# Editing a nanobody against a nucleotidyl transferase domain protein

The starting design is a 120-residue nanobody (VHH) that has no reliably predicted way of sitting on its target, a polymerase nucleotidyl transferase domain-containing protein from Desulfurobacteriaceae. All structures and binding effects here come from computation, not experiment.

Target sequence (possibly one domain of the protein): MGTTGKQSYKTAKSLSEIVNLLLKHKEKLRKEYGVKHLKIFGSYARNEQKEDSDLDILVSLSGKIDLLGFVDLKFYLEEITGLPVDLVSDKGMSPFLKPYIEKHIVEVF

Starting design: EVQLAESGGGLVEPGGSLRLSCAASGRFFGSKANGWGRQAPGKQRELVATIINKSSTLYVDSVKGRFTISRDNAKNTVYLQMNSLKPEDTAVYYCNAYNRITPNNRLTSWGQGTQVTVSS

This is the structural model for those sequences.
């Protein structure tokens, strides 16, 4: 299967594909990055994503994370999903954005 | 070996401005992220601003709206424009370069630092 240009026509990944990729890396996310919970919101959670859509991820973290650790986590998530990631922590979430984020959320773990 | 050379620190009054520069050389010429950290006396160094993939910027809340990070890719130089400086901004400021070699390995480097002092 896929002897010719796999993903030669570049399509948006499905929500289920993204969830499976994230679950494959759950233990590293928990142990090395301190991710307690990982949730998807935005267009991917609503199944409205386009080719150029960012993957919106909400994380809760077990400890205090500095900006360097947050950048590292963002890049790790981008590497494993193959998508640009908009990363939000629950501590950094704006109270004005919280109701919109929480309307459509997919809990990965 | 990556070398990160900071300049532009100094003594300034509250409300003043400074512009820090960081020249990068070596294998971090095309780093995925560049940043500025600071270390106040008795505290741990914290990254306060980062520019990611040469375009996207992030800041900690304490400097957001006052500090602006930018990058001149032709000169491989990263800047931090610091406005409306406060005494709590007093620290040694360090340039940072970040790259990810593999999904399981990262490389980060810090410069030697430049002192910023904000005092009456």
């Amino acid at each position: 299967m896929g002897t010719t240009g796999k993903q030669s026509y570049k399509t948006a990944k499905s929500l289920s594909e993204i969830v499976n990729l994230l679950l494959k890396h759950k233990e590293k996310l928990r142990k090395e990055y301190g991710v307690k919970h990982l949730k998807i919101f935005g267009s991917y959670a609503r199944n409205e994503q386009k080719e150029d859509s960012d993957l919106d991820i909400l994380v809760s973290l077990s400890g205090k994370i500095d900006l360097l650790g947050f950048v590292d986590l963002k890049f790790y998530l981008e590497e494993i999903t193959g998508l640009p990631v908009d990363l939000v922590s629950d501590k950094g979430m704006s109270p004005f954005l919280k109701p919109y984020i929480e309307k459509h959320i997919v809990e990965v773990f | 070996e990556v070398q990160l050379a900071e300049s532009g620190g100094g003594l300034v009054e509250p409300g003043g401005s400074l512009r820090l520069s960081c020249a990068a050389s070596g294998r971090f010429f095309g780093s995925k992220a560049n940043g500025w950290g600071r270390q106040a006396p008795g505290k741990q160094r914290e990254l306060v601003a980062t520019i990611i993939n040469k375009s996207s910027t992030l800041y900690v809340d304490s400097v957001k709206g006052r500090f602006t990070i930018s990058r001149d890719n032709a000169k491989n130089t990263v800047y931090l424009q610091m406005n409306s400086l406060k005494p709590e901004d007093t620290a040694v400021y360090y340039c940072n370069a970040y790259n990810r070699i593999t999904p399981n390995n990262r490389l980060t480097s810090w410069g030697q630092g430049t002192q910023v002092t904000v005092s009456s």

Numbering runs sequentially along each chain, not by an antibody scheme. Edits are always to the binder, and each design is built on and compared with the current lead, initially the starting design.

## Design 1: R106Q

Is R106Q likely to strengthen binding?

Prediction: No, it probably weakens it. The edit removes a positive charge from CDR3, but neither version settles on the target, so contacts cannot explain the difference. The starting design remains the current lead.

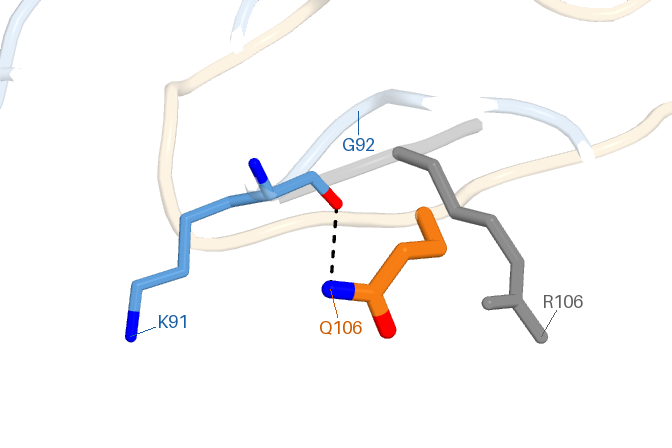
R106Q near target K91 and G92, with the old binder laid onto the new pose; in the close-ups, old side chains are gray, new ones orange and target residues blue. In every panel, a dashed line is a polar contact in that particular model; the text counts only contacts that most of the models share.

## Design 2: I52L and Y98F

Is the I52L, Y98F variant predicted to be the better binder?

Prediction: Yes, predicted better, and a definite pose appears. L52 in CDR2 lies against target F70, K74 and L87, while F98 in CDR3 meets target L68, V71 and F75. Moving a side-chain branch and removing a hydroxyl may both suit this largely nonpolar surface, though their effects cannot be separated. Both edits enter the current lead.

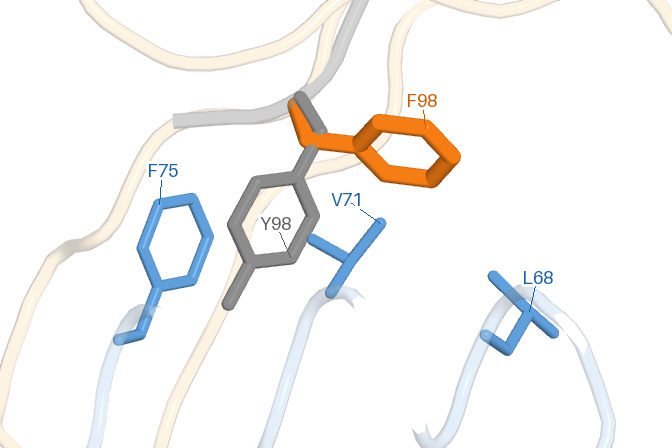
Y98F with target L68, V71 and F75, the old binder laid onto the new pose.

## Design 3: T50W and L52E

Do T50W and L52E compromise predicted binding?

Prediction: Yes, severely, and the pose becomes uncertain. In the current lead, T50 of CDR2 rests on target L67 and V71, and L52 on F70, K74 and L87. Tryptophan may be too bulky, and glutamate may bring a charge into nonpolar packing. Either could be responsible, and neither is kept.

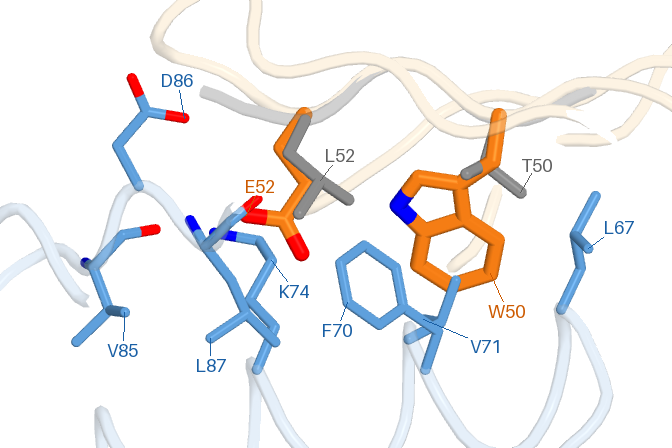
T50W and L52E laid onto the earlier pose, among target L67, F70, V71, K74 and L87.

## Design 4: N53D and Y59R

Is the variant with CDR2 edits N53D and Y59R expected to bind more strongly than the current lead?

Prediction: No, far more weakly, with no dependable pose. Before the edits, N53 hydrogen-bonds to target K74 and the backbone of V85, and Y59 only grazes L67. Aspartate cannot donate a hydrogen bond as asparagine does, and arginine adds charge near a nonpolar patch, but the cause is unresolved. The pair is dropped.

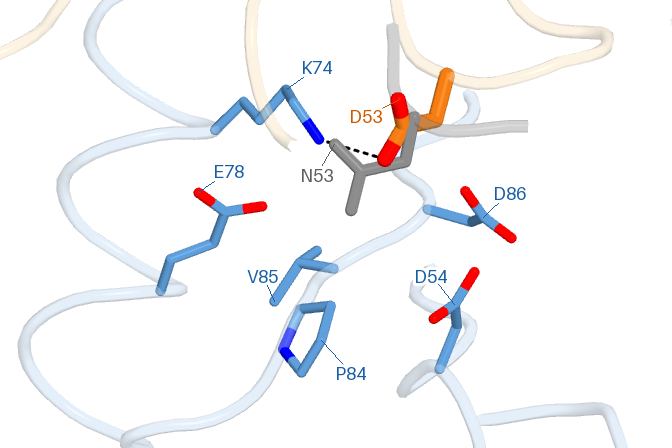
N53D with target residues including K74, E78, V85 and D86.

## Design 5: L52P and L58I

Does the L52P, L58I variant lose predicted affinity?

Prediction: Yes, a great deal, along with its defined pose. In the current lead, L52 contacts target F70, K74 and L87, and L58, also in CDR2, covers L67 and F70. Proline may distort the backbone, while isoleucine's earlier branch may fit less well. The current lead stands.

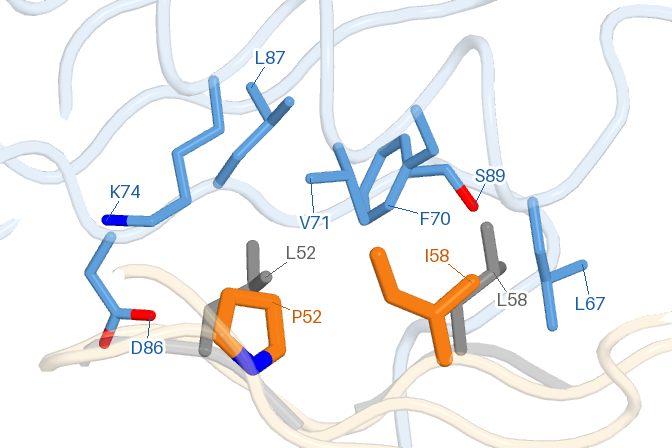
L52P and L58I laid onto the earlier pose, near target L67, F70, K74 and L87.

## Design 6: N53D and S56K

True or false: N53D with S56K would boost computed affinity.

Prediction: True, affinity goes up. Position 53 trades its hydrogen bonds to target K74 and V85 for a salt bridge with K74 and packing on F75, despite the like charge of target E78 nearby. Position 56, also in CDR2, swaps a hydrogen bond to the target's L87 backbone for a salt bridge with D86.

The pose shifts too. Binder L52 leaves F70 and L87 and gains V71, F98 reaches D72, R106 leaves L68, and binder K54 pairs with target D54. Complementary charges plausibly drive the gain, and N53D is evidently workable with this partner edit, unlike in design 4. Both edits join the current lead.

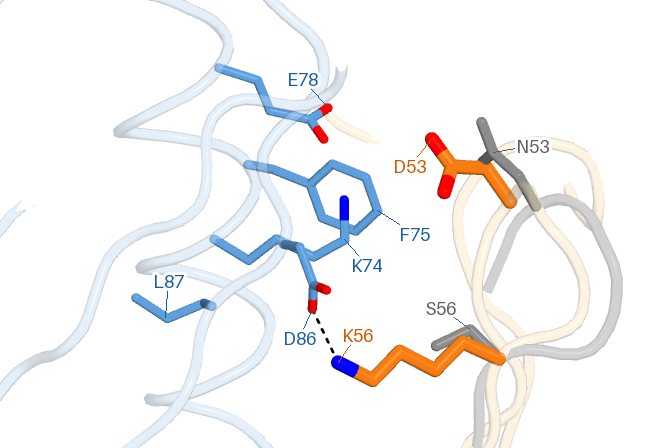
N53D and S56K with target K74, F75, E78, D86 and L87, the old binder laid onto the new pose.

## Design 7: D53N

Is D53N likely to strengthen binding?

Prediction: No, it probably weakens it. Asparagine gives up the salt bridge to target K74 and only brushes K74 and F75. This single edit suggests that aspartate's contacts outweigh any repulsion from target E78 here. D53 stays.

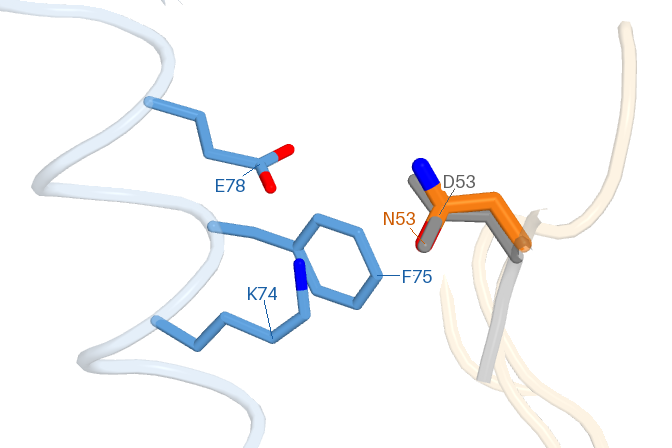
D53N beside target K74, F75 and E78.

## Design 8: K32I and D53N

Is the K32I, D53N variant predicted to be the better binder?

Prediction: No, predicted worse. Position 32 in CDR1 leans on target F75 as either lysine or isoleucine, while N53 loses the K74 salt bridge and keeps no lasting contact. D53N could account for the decline, as in design 7, and isoleucine does not rescue it. Neither edit is kept.

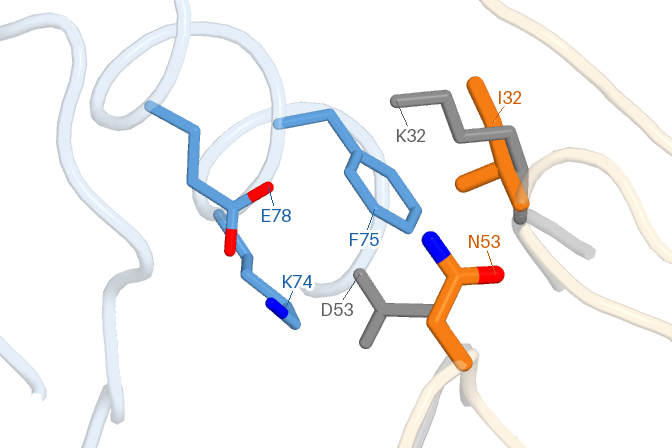
K32I and D53N with target K74, F75 and E78.

## Design 9: S55G and T102N

Do S55G and T102N compromise predicted binding?

Prediction: They don't; they strengthen it. Position 55 in CDR2 makes no stable target contact before or after, and position 102 in CDR3 goes from none to a faint touch on target E79. Binder D53 is no longer close to target E78. That relief, or glycine's backbone freedom, may help, but the contacts explain little. Both edits are carried forward.

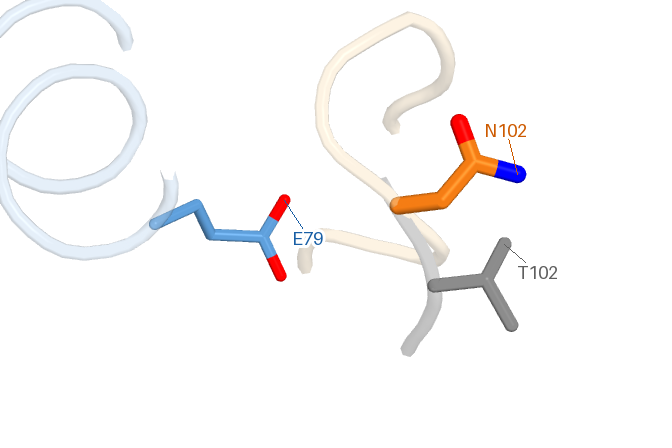
T102N beside target E79.

## Design 10: L52A and L58I

Is the L52A, L58I variant expected to bind more strongly than the current lead?

Prediction: No, far more weakly, and its placement is unreliable. The current lead's L52 sits against target V71, K74 and F75, and its L58 against L67 and F70. Alanine probably leaves a gap, though L58I, shared with design 5, could also be responsible. Both leucines stay.

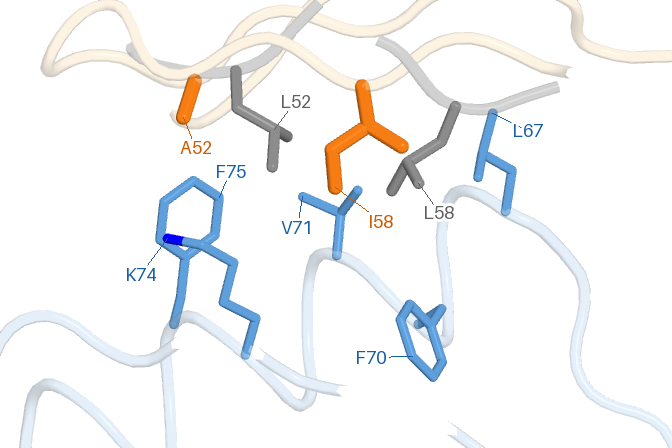
L52A and L58I with target L67, F70, V71, K74 and F75.

## Design 11: F98L and T108I

Does the variant with CDR3 edits F98L and T108I lose predicted affinity?

Prediction: Yes, affinity is lost. F98 spans target V71, D72 and F75, whereas leucine reaches only D72. I108 firms up threonine's marginal contact with target L68, but that apparently cannot replace the ring's nonpolar packing. The current lead is unchanged.

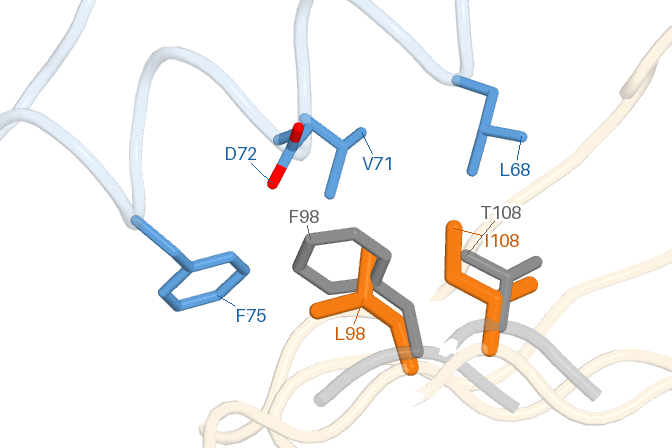
F98L and T108I with target L68, V71, D72 and F75.

## Design 12: D53N and K54D

True or false: D53N with K54D would boost computed affinity.

Prediction: False; affinity stays about level. In the current lead, D53 now just rests on target F75, and asparagine does the same, which may explain the contrast with design 7. Binder K54 in CDR2 only skims target D54 and P84, so little is lost when its replacement makes no contact. Binder P103 also leaves target E79. The edits are not adopted.

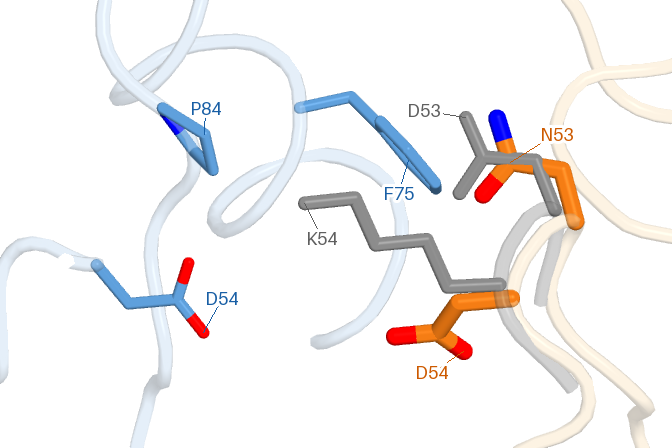
Binder edits D53N and K54D with target D54, F75 and P84.

## Design 13: T50N and L52Y

Are T50N and L52Y likely to strengthen binding?

Prediction: No, they probably weaken it greatly. N50 keeps target V71 but loses L67, and Y52 keeps K74 and F75 but loses V71. Binder A33 gains F75, while D53 leaves F75 and P103 leaves E79. A more polar residue beside a bulkier one seems to unseat the nonpolar fit. Both edits are discarded.

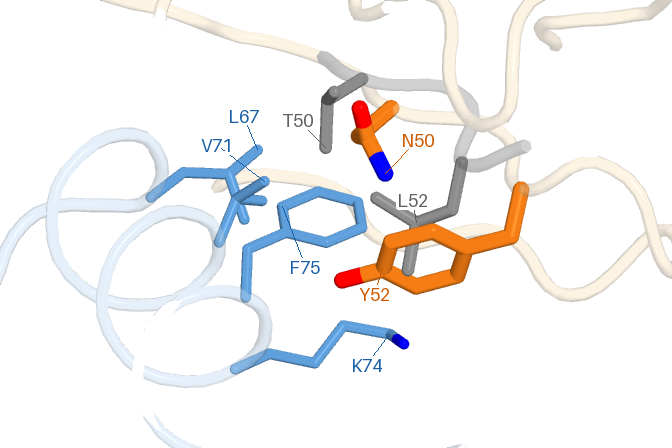
T50N and L52Y with target L67, V71, K74 and F75.

## Design 14: L52G and K56I

Is the L52G, K56I variant predicted to be the better binder?

Prediction: No, predicted far worse, without a settled pose. Glycine removes the side chain lying on target V71, K74 and F75, and isoleucine cannot form K56's salt bridge with target D86. Either loss might suffice. The current lead holds.

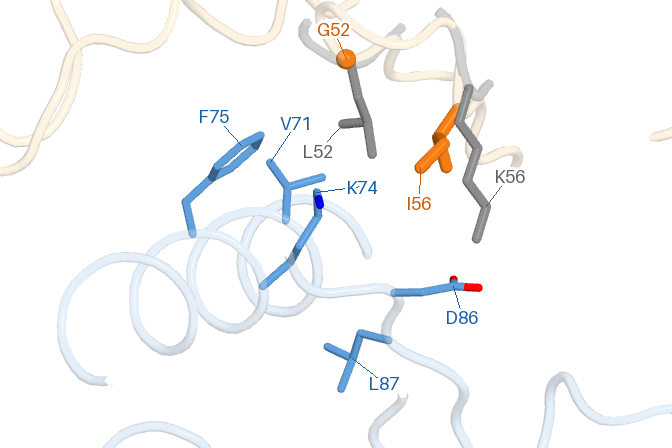
L52G and K56I laid onto the earlier pose, with target V71, K74, F75, D86 and L87.

## Design 15: L52V and L58N

Do L52V and L58N compromise predicted binding?

Prediction: Yes, heavily, and no clear pose remains. Valine may be too short to match L52's reach to target V71, K74 and F75, while asparagine puts a polar amide where L58 covers L67 and F70. The effects are entangled, and neither edit is kept.

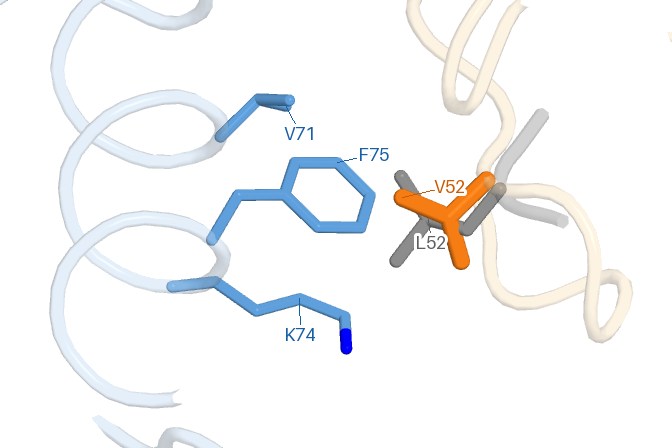
L52V with target V71, K74 and F75.

## Design 16: P103L

Is the P103L variant expected to bind more strongly than the current lead?

Prediction: Yes, stronger. Proline at this CDR3 position touches target E79 and makes a backbone hydrogen bond to K28. Leucine preserves both and extends to target H25, Y76 and I80. The added packing appears to outweigh the loss of binder R100's salt bridge with E79. This design becomes the current lead.

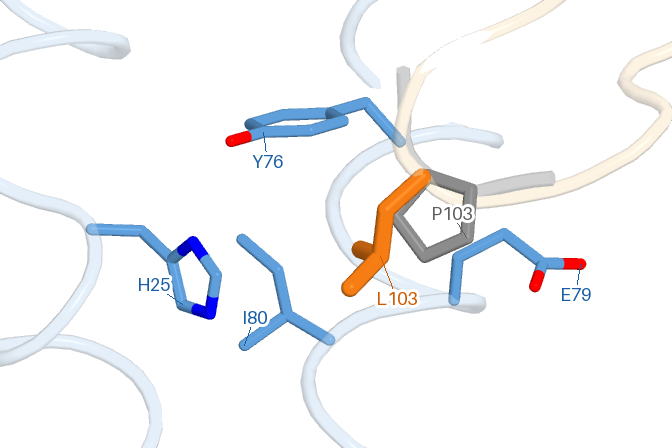
P103L among target H25, Y76, E79 and I80.

## Design 17: R100I and N102H

Does the variant with CDR3 edits R100I and N102H lose predicted affinity?

Prediction: Yes, by a large margin. R100 hydrogen-bonds to target Y33, forms a salt bridge with D72 and lies along F75, Y76 and E79; isoleucine retains only F75 and E79. H102 loses asparagine's light touch on E79. Binder L103 also parts from K28, Y76 and I80, although R106 gains Y76. Arginine probably anchors the loop, but its edit is not tested alone. The current lead stays.

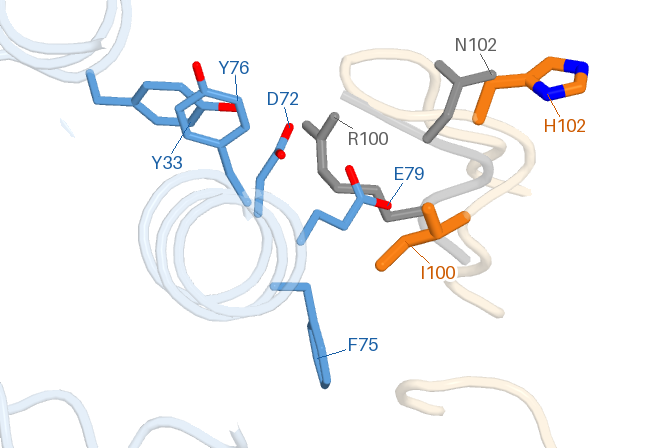
R100I and N102H with target Y33, D72, F75, Y76 and E79.

## The final design

Design 16 is the best overall, carrying I52L, N53D, S55G, S56K, Y98F, T102N and P103L. It is predicted to bind far better than the starting design, with a confidently modelled interface.

Final sequence: EVQLAESGGGLVEPGGSLRLSCAASGRFFGSKANGWGRQAPGKQRELVATILDKGKTLYVDSVKGRFTISRDNAKNTVYLQMNSLKPEDTAVYYCNAFNRINLNNRLTSWGQGTQVTVSS

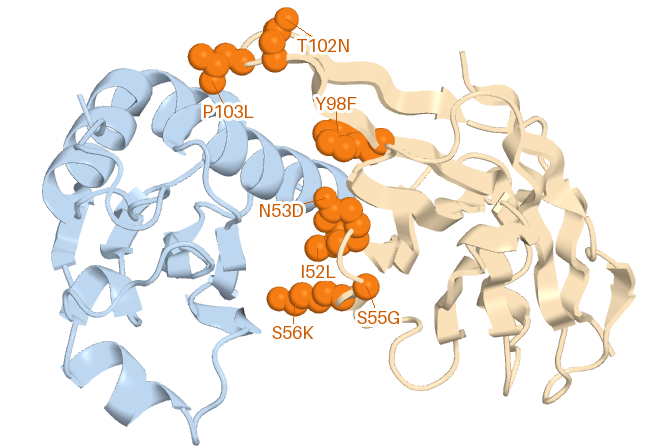
The whole final complex, with the target pale blue, the binder pale orange and side chains that differ from the start as orange spheres.

## What this target wants

The predictions favor close nonpolar packing on the target's helical surface from L67 to I80. Binder L52 and F98 cover V71 and F75, while T50, L58 and framework residues L47 and V60 gather around L67. Binder K32 and D53 also lean on F75. A leucine at 103 reaches H25, Y76 and I80, the one gain traced to a single edit.

They also favor positive side chains facing the target's aspartates: binder K56 with D86, R100 and R106 with D72 and, apparently less important, K54 with target D54. Aspartate at 53 is preferred while it pairs with target K74, but that salt bridge is absent from the final model.

The predictions argue against replacing L52 or L58, putting a bulky or more polar residue at 50, shrinking F98, or making K56 or R100 nonpolar. These warnings all come from paired edits, so each position's individual share remains uncertain.